# Designing a nanobody against a DUF3127 domain-containing protein

Target sequence: MDNEIKIKGTVAVLCPLRQGRSKSTGALWQSQVFVLDTGGRFPCKVPIKLFGEAVEKFPLRLGQEVTAYIDLDGREYNGVWYSEIKAWKIEYSTGAAQA

Starting nanobody, numbered sequentially like the target: EVQLVESGGGLVRAGGSLRLSCAASLRGLHGNDLAVGWFRQDPGKEREFVAAILLYNGKTSYPDSVKGRFTISKDNARNAVYLQMNNLKPEDTAVYYCAVVKLYDNGLDDEHYWGQGTQVTVSS

The two are predicted to dock like this:
Amino acid sequence: MDNEIKIKGTVAVLCPLRQGRSKSTGALWQSQVFVLDTGGRFPCKVPIKLFGEAVEKFPLRLGQEVTAYIDLDGREYNGVWYSEIKAWKIEYSTGAAQA
Amino acid sequence: EVQLVESGGGLVRAGGSLRLSCAASLRGLHGNDLAVGWFRQDPGKEREFVAAILLYNGKTSYPDSVKGRFTISKDNARNAVYLQMNNLKPEDTAVYYCAVVKLYDNGLDDEHYWGQGTQVTVSS
């Protein structure tokens, strides 16, 4: 896959872990949102979600500089479109070889 | 794009066994929010959950009605999910559907991407 989408930034917010159970299958899920601050001339604060195993595999700390490899997706519900940015890999910058 | 093809259905006597296969084309590569499930539908009734497997850790779940008789498994090399059905009963007669189940953490219902189904008929 040579068209990977990635975004580099500093972890500005770590949201609480969320957990639940699928009603249709009983499967347990977990997720955590973090917000990257992209910095630079035109900074953005980008909320990115870790889902399932990714929550445990990619621990994050406030102030940590990372590159998040992301999938973009969306879903319609009651006439409203919701977008999601989900990270499937995190690369840690300088000295943060925590992955 | 999710594409699912079920196979392995047929006619079998009560007490017999049958193995269903689901060839699953999942080009998303990163299935942390996905499960694959088997569901069945009796004529005139709603679809009923039968078995599920989480793609990222392989954990399985079953309703009491099939626990101990049915086993879901996956084969990563063949990109396939199987449902082994043992000690079949006439009550297990139904159309069996494979589904990819996308999980949400925000209160939305699960999304299901259904196959076309395969008929299982258990005669007494």
């Amino acid at each position: 896959m040579d068209n990977e989408i990635k975004i580099k930034g500093t972890v500005a917010v770590l949201c609480p872990l969320r957990q639940g159970r699928s009603k249709s299958t009983g499967a347990l899920w977990q997720s955590q949102v973090f917000v990257l601050d992209t910095g630079g001339r035109f900074p953005c604060k980008v909320p990115i979600k870790l889902f399932g195993e990714a929550v445990e595999k990619f621990p994050l700390r406030l102030g940590q500089e990372v590159t998040a490899y992301i999938d973009l997706d969306g879903r319609e519900y009651n006439g409203v479109w919701y977008s999601e940015i989900k990270a499937w890999k995190i690369e840690y910058s300088t000295g943060a070889a925590q992955a | 794009e999710v594409q699912l093809v079920e196979s392995g259905g047929g006619l079998v006597r009560a007490g017999g066994s049958l193995r269903l296969s689901c060839a699953a084309s999942l080009r998303g590569l990163h299935g942390n929010d996905l499960a694959v499930g088997w569901f069945r539908q009796d004529p005139g009734k709603e679809r009923e959950f039968v078995a599920a497997i989480l793609l990222y850790n392989g954990k399985t779940s079953y309703p009491d009605s099939v626990k101990g008789r049915f086993t879901i498994s996956k084969d990563n090399a063949r990109n396939a999910v199987y449902l082994q059905m043992n000690n079949l009963k006439p009550e297990d007669t139904a159309v069996y559907y494979c589904a990819v189940v996308k999980l949400y953490d925000n209160g939305l219902d699960d999304e299901h991407y259904w196959g076309q189904g395969t008929q299982v008929t258990v005669s007494s």

All structures here are computed, and effects on binding are inferred from them rather than measured.

## Asp33Glu, Leu103Gly, Asp110Arg

What do Asp33Glu in the nanobody's CDR1 and Leu103Gly and Asp110Arg in CDR3 do?

Prediction: The candidate underperforms badly in silico, with no reliable pose, so the starting design remains the parent. In the parent, Asp33 forms a salt bridge with target Lys86 and joins Leu103 against target Phe51, while Asp110 hydrogen-bonds to target Ser22 and Ser24. Lengthening the first acid, removing the leucine side chain or reversing the second acid's charge could each be responsible.

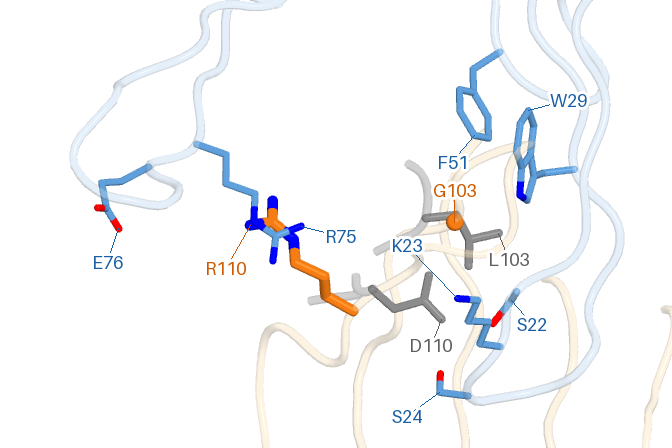
Asp110Arg and Leu103Gly laid onto the parent's pose near target Ser22, Ser24 and Phe51, with old side chains gray, new ones orange and target residues blue. These views use one predicted model apiece and draw its polar contacts as dashes; only those that persist from model to model count as bonds in the text.

## Gly28Asp, Asp110Ser

How do Gly28Asp in CDR1 and Asp110Ser in CDR3 fare?

Prediction: They are strongly deleterious, leaving the binding mode uncertain. Serine is probably a weaker partner than aspartate for the target's serine hydroxyls. Gly28 has no steady contact, though replacing it could strain its loop.

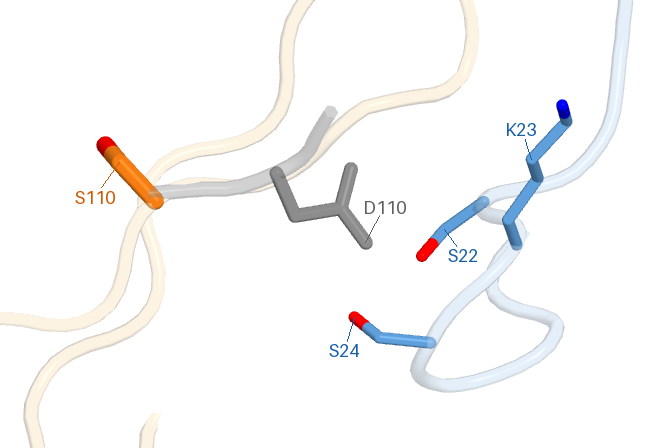
Asp110Ser beside target Ser22, Lys23 and Ser24.

## Tyr56Trp, Asp109Pro, His112Phe

What follows from Tyr56Trp in CDR2 with Asp109Pro and His112Phe in CDR3?

Prediction: This candidate outperforms the parent in silico and takes its place. Trp56 extends the tyrosine's packing on target Gly52 and Glu53 to Gln30 and Glu56. Pro109 keeps the backbone hydrogen bond to target Arg75, adds packing on target Tyr77 and may stiffen the loop. Phe112 rests on target Ser24, where histidine made a hydrogen bond. Nearby, Tyr104 and Leu108 gain contact with target Glu84 and Tyr82, respectively. The credit cannot be divided.

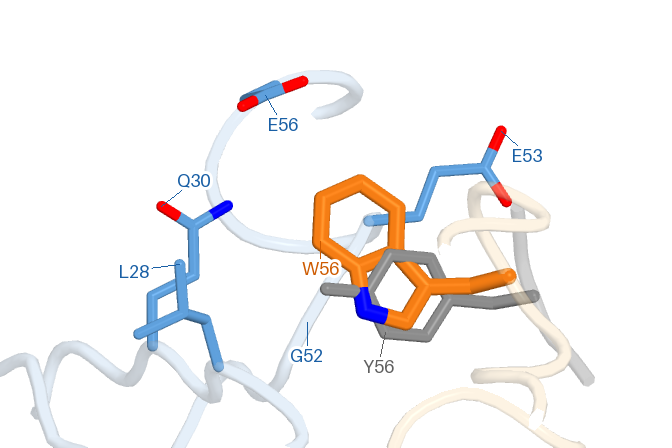
Tyr56Trp with target Gln30, Gly52, Glu53 and Glu56.

## His30Arg, Trp56Gln

And His30Arg in CDR1 with Trp56Gln in CDR2?

Prediction: The pair is beneficial, and both replacements carry forward. Arg30 still lies against target Trp88, and its positive charge turns a hydrogen bond with target Asp71 into a salt bridge. Gln56 covers less surface than tryptophan but hydrogen-bonds to the backbone of target Glu53. Lys102 also gains a salt bridge with target Glu84. These polar additions may account for the gain.

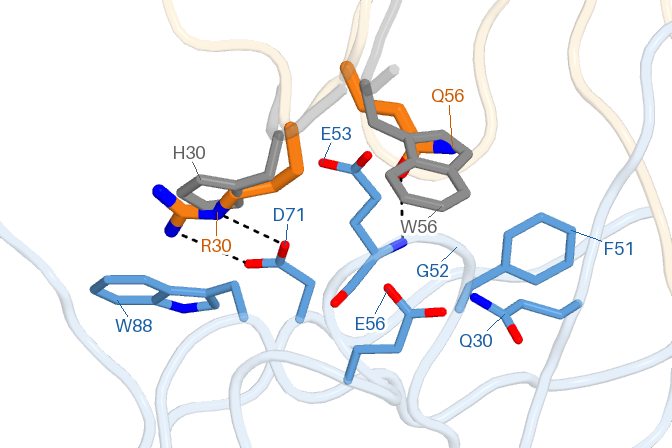
Trp56Gln and His30Arg with target Glu53, Asp71 and Trp88.

## Tyr104Gly, Phe112Leu

What happens with Tyr104Gly and Phe112Leu, both in CDR3?

Prediction: The candidate underperforms by a wide margin and finds no dependable pose. Glycine removes the ring that lay against target Arg75 and Glu84, and may loosen the loop. Leucine also offers target Ser24 a smaller surface than phenylalanine.

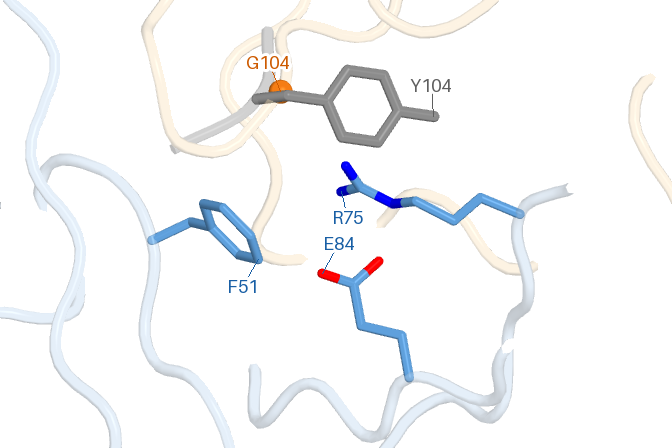
Tyr104Gly near target Phe51, Arg75 and Glu84.

## Leu103Phe, Tyr104Ile

How does CDR3 respond to Leu103Phe and Tyr104Ile?

Prediction: The effect is severely deleterious. Phe103 keeps target Phe51 and reaches Ser22 and Ala27 as well, but Ile104 retains only target Arg75. Target Glu84 loses both Tyr104 and its salt bridge with Lys102. A branched side chain may substitute poorly for the flat tyrosine, or the larger Phe103 may shift the loop.

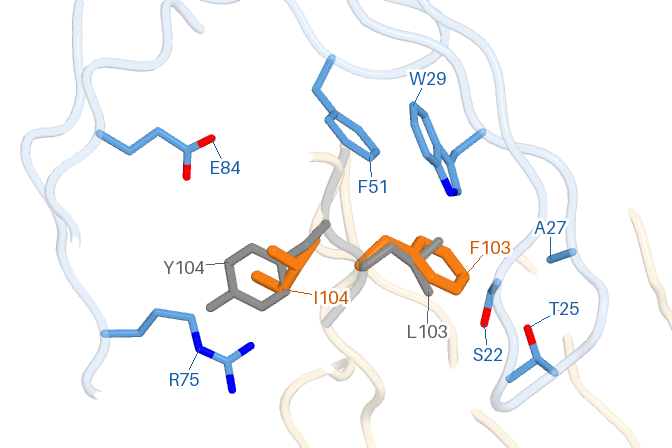
Leu103Phe and Tyr104Ile with target Ala27, Phe51, Arg75 and Glu84.

## Arg30Leu, Asp33Phe, Pro109Gly

What comes of Arg30Leu and Asp33Phe in CDR1 with Pro109Gly in CDR3?

Prediction: In silico, this candidate greatly underperforms the parent. Leu30 leaves target Trp88 and only grazes Asp71. Phe33 packs against target Trp29, Phe51 and Gly52 but cannot pair with Lys86. Gly109 keeps its backbone bond while losing target Tyr77. New polar contacts, Asn32 to target Lys86 and Asp105 to target Arg18, apparently fail to compensate.

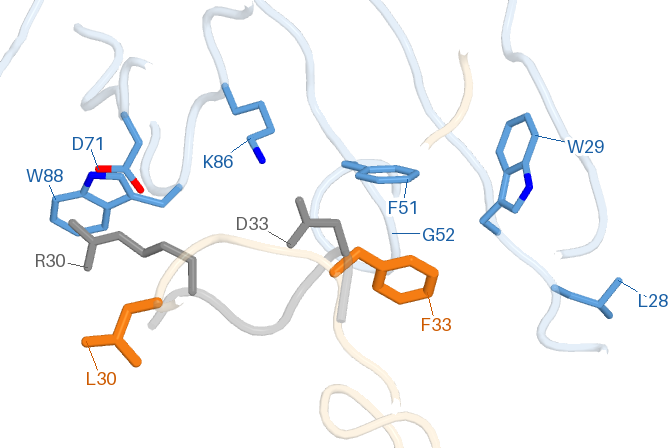
Asp33Phe and Arg30Leu with target Phe51, Asp71, Lys86 and Trp88.

## Arg30His, Ser61Thr

Do Arg30His in CDR1 and Ser61Thr in CDR2 change anything?

Prediction: Together they are neutral, and the parent stays. His30 contacts target Trp88 and hydrogen-bonds to Asp71. Thr61 preserves serine's bond to the backbone of target Thr25 and adds packing on Gly26. Either the Arg30 salt bridge matters little, or small gains offset its loss.

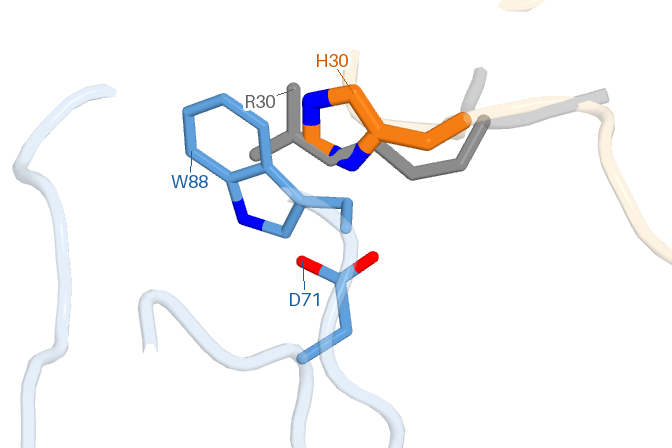
Arg30His beside target Asp71 and Trp88.

## Lys102Ser, Pro109Val

What about Lys102Ser and Pro109Val in CDR3?

Prediction: A large deleterious effect results, and the pose becomes unreliable. Lys102 bridges target Asp73 and Glu84 despite the like charge of target Lys86 nearby, and serine has neither its reach nor its charge. Valine also removes the proline ring that met target Tyr77.

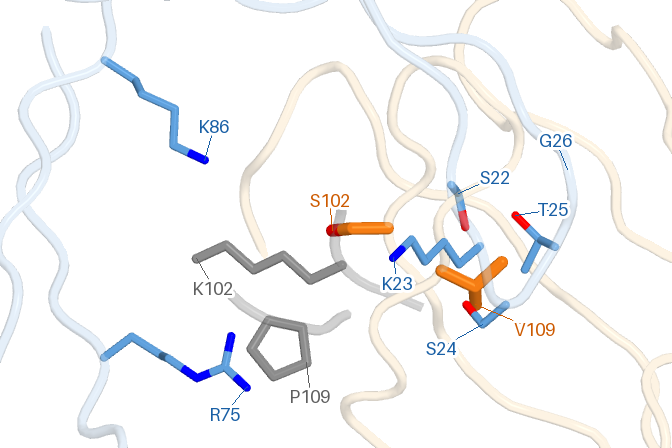
Pro109Val and Lys102Ser laid onto the parent's pose near target Arg75 and Lys86.

## Leu54Phe, Tyr104Asn, Asp105Glu

How do Leu54Phe in CDR2 and Tyr104Asn and Asp105Glu in CDR3 compare with the parent?

Prediction: They underperform heavily, with no trustworthy pose. The parent's Asp105 nestles against target Trp29 and Phe51, hydrogen-bonds to Ser31 and forms a salt bridge with Lys49. Glutamate may be too long for that niche. Meanwhile, Asn104 lacks the aromatic ring, and Phe54 adds bulk where leucine met target Ala27.

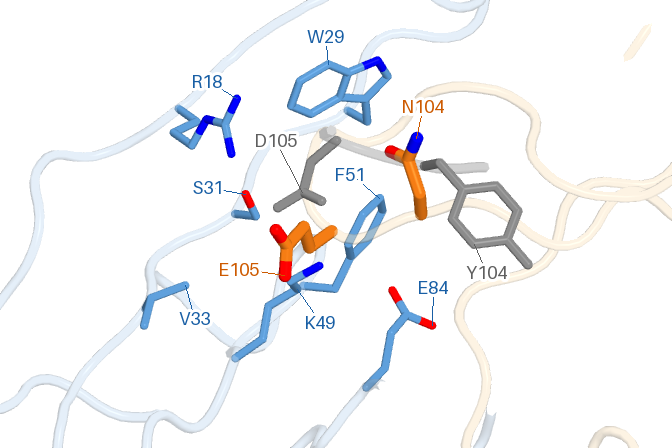
Asp105Glu and Tyr104Asn laid onto the parent's pose near target Trp29, Ser31, Lys49 and Glu84.

## Asn32Lys, Ser61Glu, Tyr104Phe

What is the effect of Asn32Lys in CDR1, Ser61Glu in CDR2 and Tyr104Phe in CDR3?

Prediction: The set is strongly deleterious, and no clear binding mode emerges. Tyr104 loses only its hydroxyl, but long, charged side chains replace Asn32, which skims target Phe51, and Ser61, which bonds to target Thr25. The result therefore cannot establish that the hydroxyl is needed.

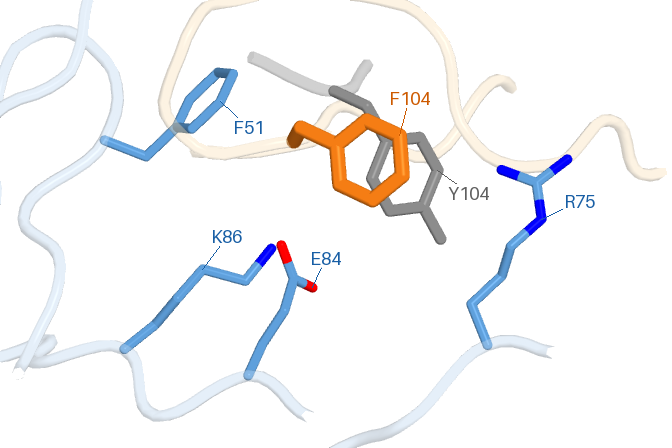
Tyr104Phe laid onto the parent's pose near target Arg75, Glu84 and Lys86.

## Asn57Ser, Asp105Leu, Leu108Pro

Where do Asn57Ser in CDR2 and Asp105Leu and Leu108Pro in CDR3 lead?

Prediction: The candidate underperforms sharply, without a credible pose. Leu105 cannot reproduce aspartate's polar bonds to target Ser31 and Lys49. Proline may bend the loop where Leu108 lay against target Tyr77 and Tyr82. Asn57 only brushes target Glu53, making it a less likely cause.

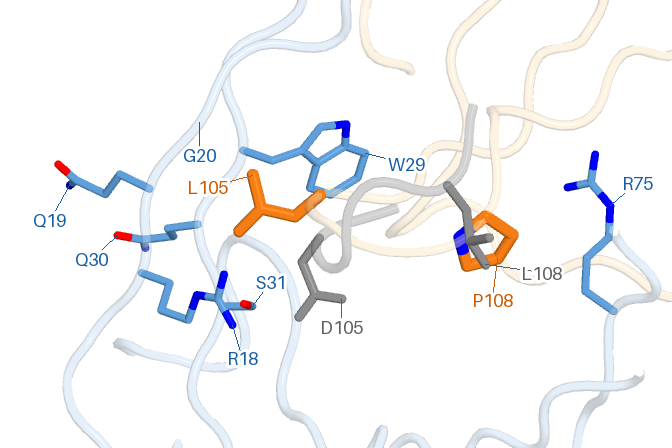
Asp105Leu and Leu108Pro with target Arg18, Trp29, Ser31 and Arg75.

## Lys102Arg, Asn106Asp, Leu108Ser

How do Lys102Arg, Asn106Asp and Leu108Ser work out in CDR3?

Prediction: They are highly deleterious and leave the pose in doubt. Arginine keeps the charge but may fit differently between target Asp73 and Glu84. Serine withdraws a hydrophobic partner from target Tyr77 and Tyr82, and Asp106 adds charge at a position with no steady contact.

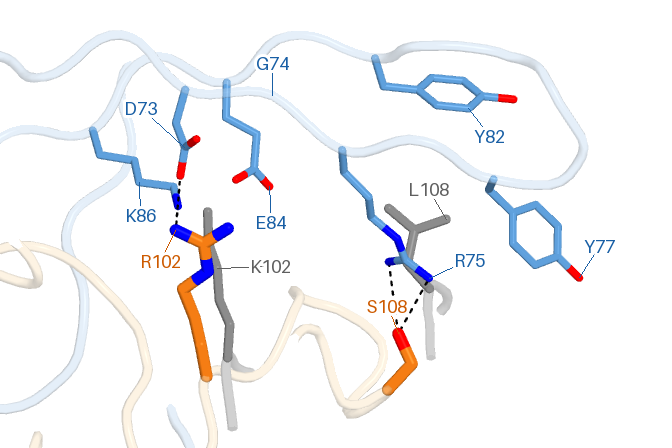
Lys102Arg and Leu108Ser with target Asp73, Tyr77, Tyr82 and Glu84.

## Ala52Arg, Ser61Met

What do Ala52Arg and Ser61Met do in CDR2?

Prediction: This pair substantially underperforms in silico. Arg52 keeps alanine's packing on target Thr25, bonds to its backbone and reaches Ala27. Met61 trades serine's hydrogen bond for packing on target Gly26. Farther away, Lys102 and Tyr104 both lose target Glu84, so the added bulk may displace the nanobody.

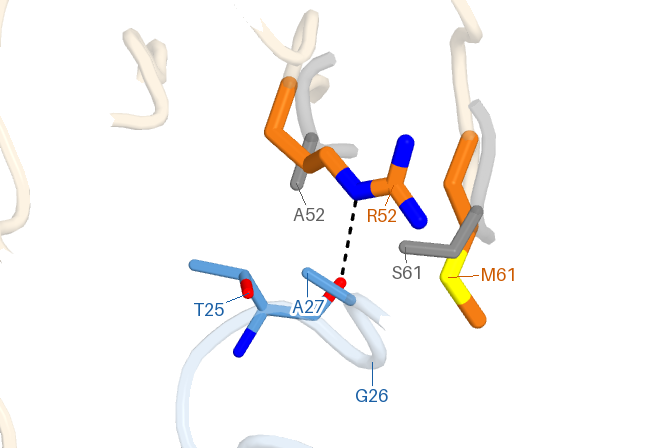
Ala52Arg and Ser61Met against target Thr25, Gly26 and Ala27.

## Gly31Tyr, Gln56Tyr, Phe112His

What results from Gly31Tyr in CDR1, Gln56Tyr in CDR2 and Phe112His in CDR3?

Prediction: The combination is neutral and is not kept. Tyr31, like glycine, makes no lasting contact. Tyr56 packs on target Gly52 and Glu53 without glutamine's hydrogen bond, while His112 regains a hydrogen bond to target Ser24. These exchanges may roughly cancel.

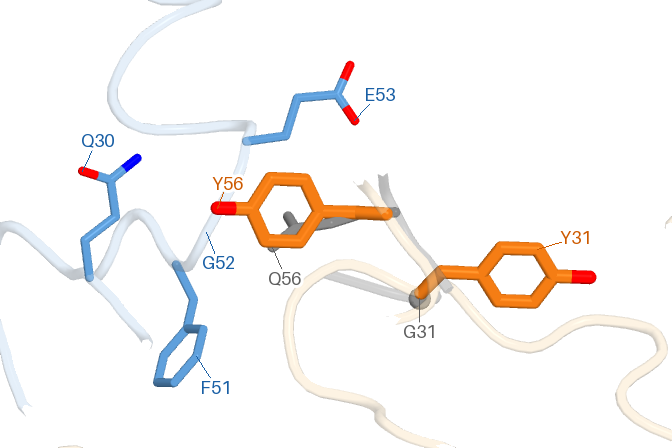
Gln56Tyr and Gly31Tyr with target Phe51, Gly52 and Glu53.

## Leu54His, Gln56Tyr, Glu111Tyr

What if Gln56Tyr comes with Leu54His in CDR2 and Glu111Tyr in CDR3?

Prediction: The candidate underperforms the parent. His54 only skims target Ala27, where leucine packed, and Tyr56 again lacks the hydrogen bond. Tyr111 still contacts target Arg75 but removes a complementary charge. Since Tyr56 also appears in a neutral candidate, the other two replacements are likelier causes.

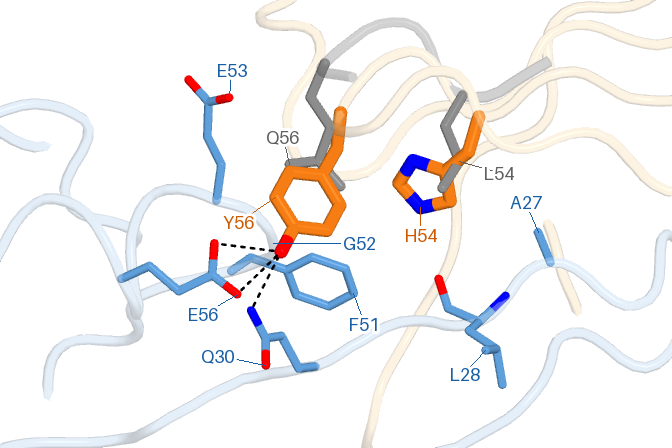
Gln56Tyr and Leu54His with target Ala27, Gly52 and Glu53.

## Leu29Phe, Gln56Trp, Ser61Asn

How do Leu29Phe in CDR1 and Gln56Trp and Ser61Asn in CDR2 fare?

Prediction: They are beneficial, and the candidate becomes the parent. Position 29 has no steady contact before or after. Trp56 packs on target Gly52 and Glu53, and Asn61 on Gly26, but both positions lose hydrogen bonds to the target backbone. Lys102 also loses its salt bridge with target Glu84. The contacts do not explain this gain.

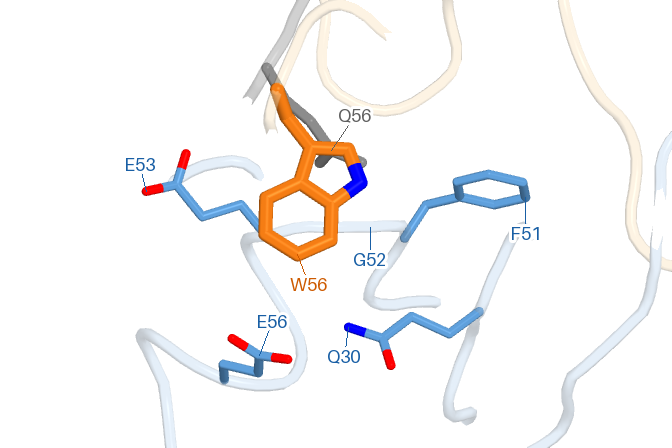
Gln56Trp with target Gln30, Gly52 and Glu53.

## What the predictions favor

The best design carries Leu29Phe, His30Arg, Tyr56Trp, Ser61Asn, Asp109Pro and His112Phe. It far outperforms the start in silico, with a confidently modelled interface.

Its sequence: EVQLVESGGGLVRAGGSLRLSCAASLRGFRGNDLAVGWFRQDPGKEREFVAAILLWNGKTNYPDSVKGRFTISKDNARNAVYLQMNNLKPEDTAVYYCAVVKLYDNGLPDEFYWGQGTQVTVSS

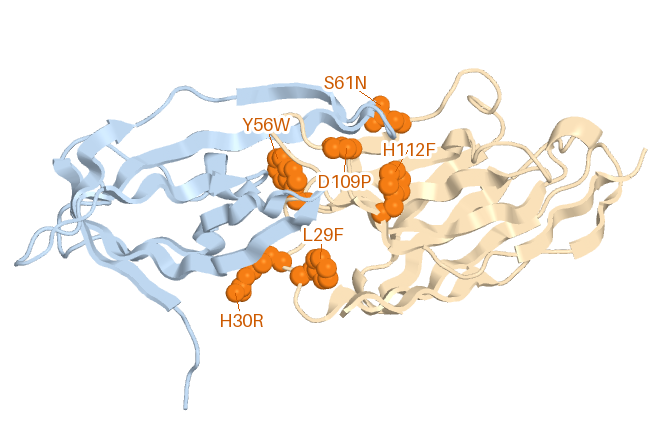
The final complex, with the target pale blue, the nanobody pale orange and side chains that differ from the start as orange spheres.

No replacement is tested alone, so these preferences are inferences. CDR3 carries most of the interface. The predictions favor lysine at 102 for target Asp73, leucine at 103 against target Phe51, and tyrosine at 104 across target Arg75 and Glu84. They favor short acids at 105, for target Ser31 and Lys49, and at 110, for target Ser22 and Ser24. Hydrophobic Leu108 and Pro109 suit the target's Tyr77 and Tyr82 patch.

In CDR1, the preference is for aspartate at 33 opposite target Lys86, and a hydrogen-bond donor, arginine or histidine, at 30 beside target Asp71 and Trp88. The periphery appears more forgiving: tryptophan, glutamine or tyrosine can serve at 56, phenylalanine or histidine at 112, and serine, threonine or asparagine at 61.

The predictions disfavor disturbing nanobody positions 33, 102 to 105, 108 and 110, even with similar side chains, and crowding target Thr25 and Gly26 with long ones. Added local contacts are a poor guide when the surrounding charge pairs and packing are lost.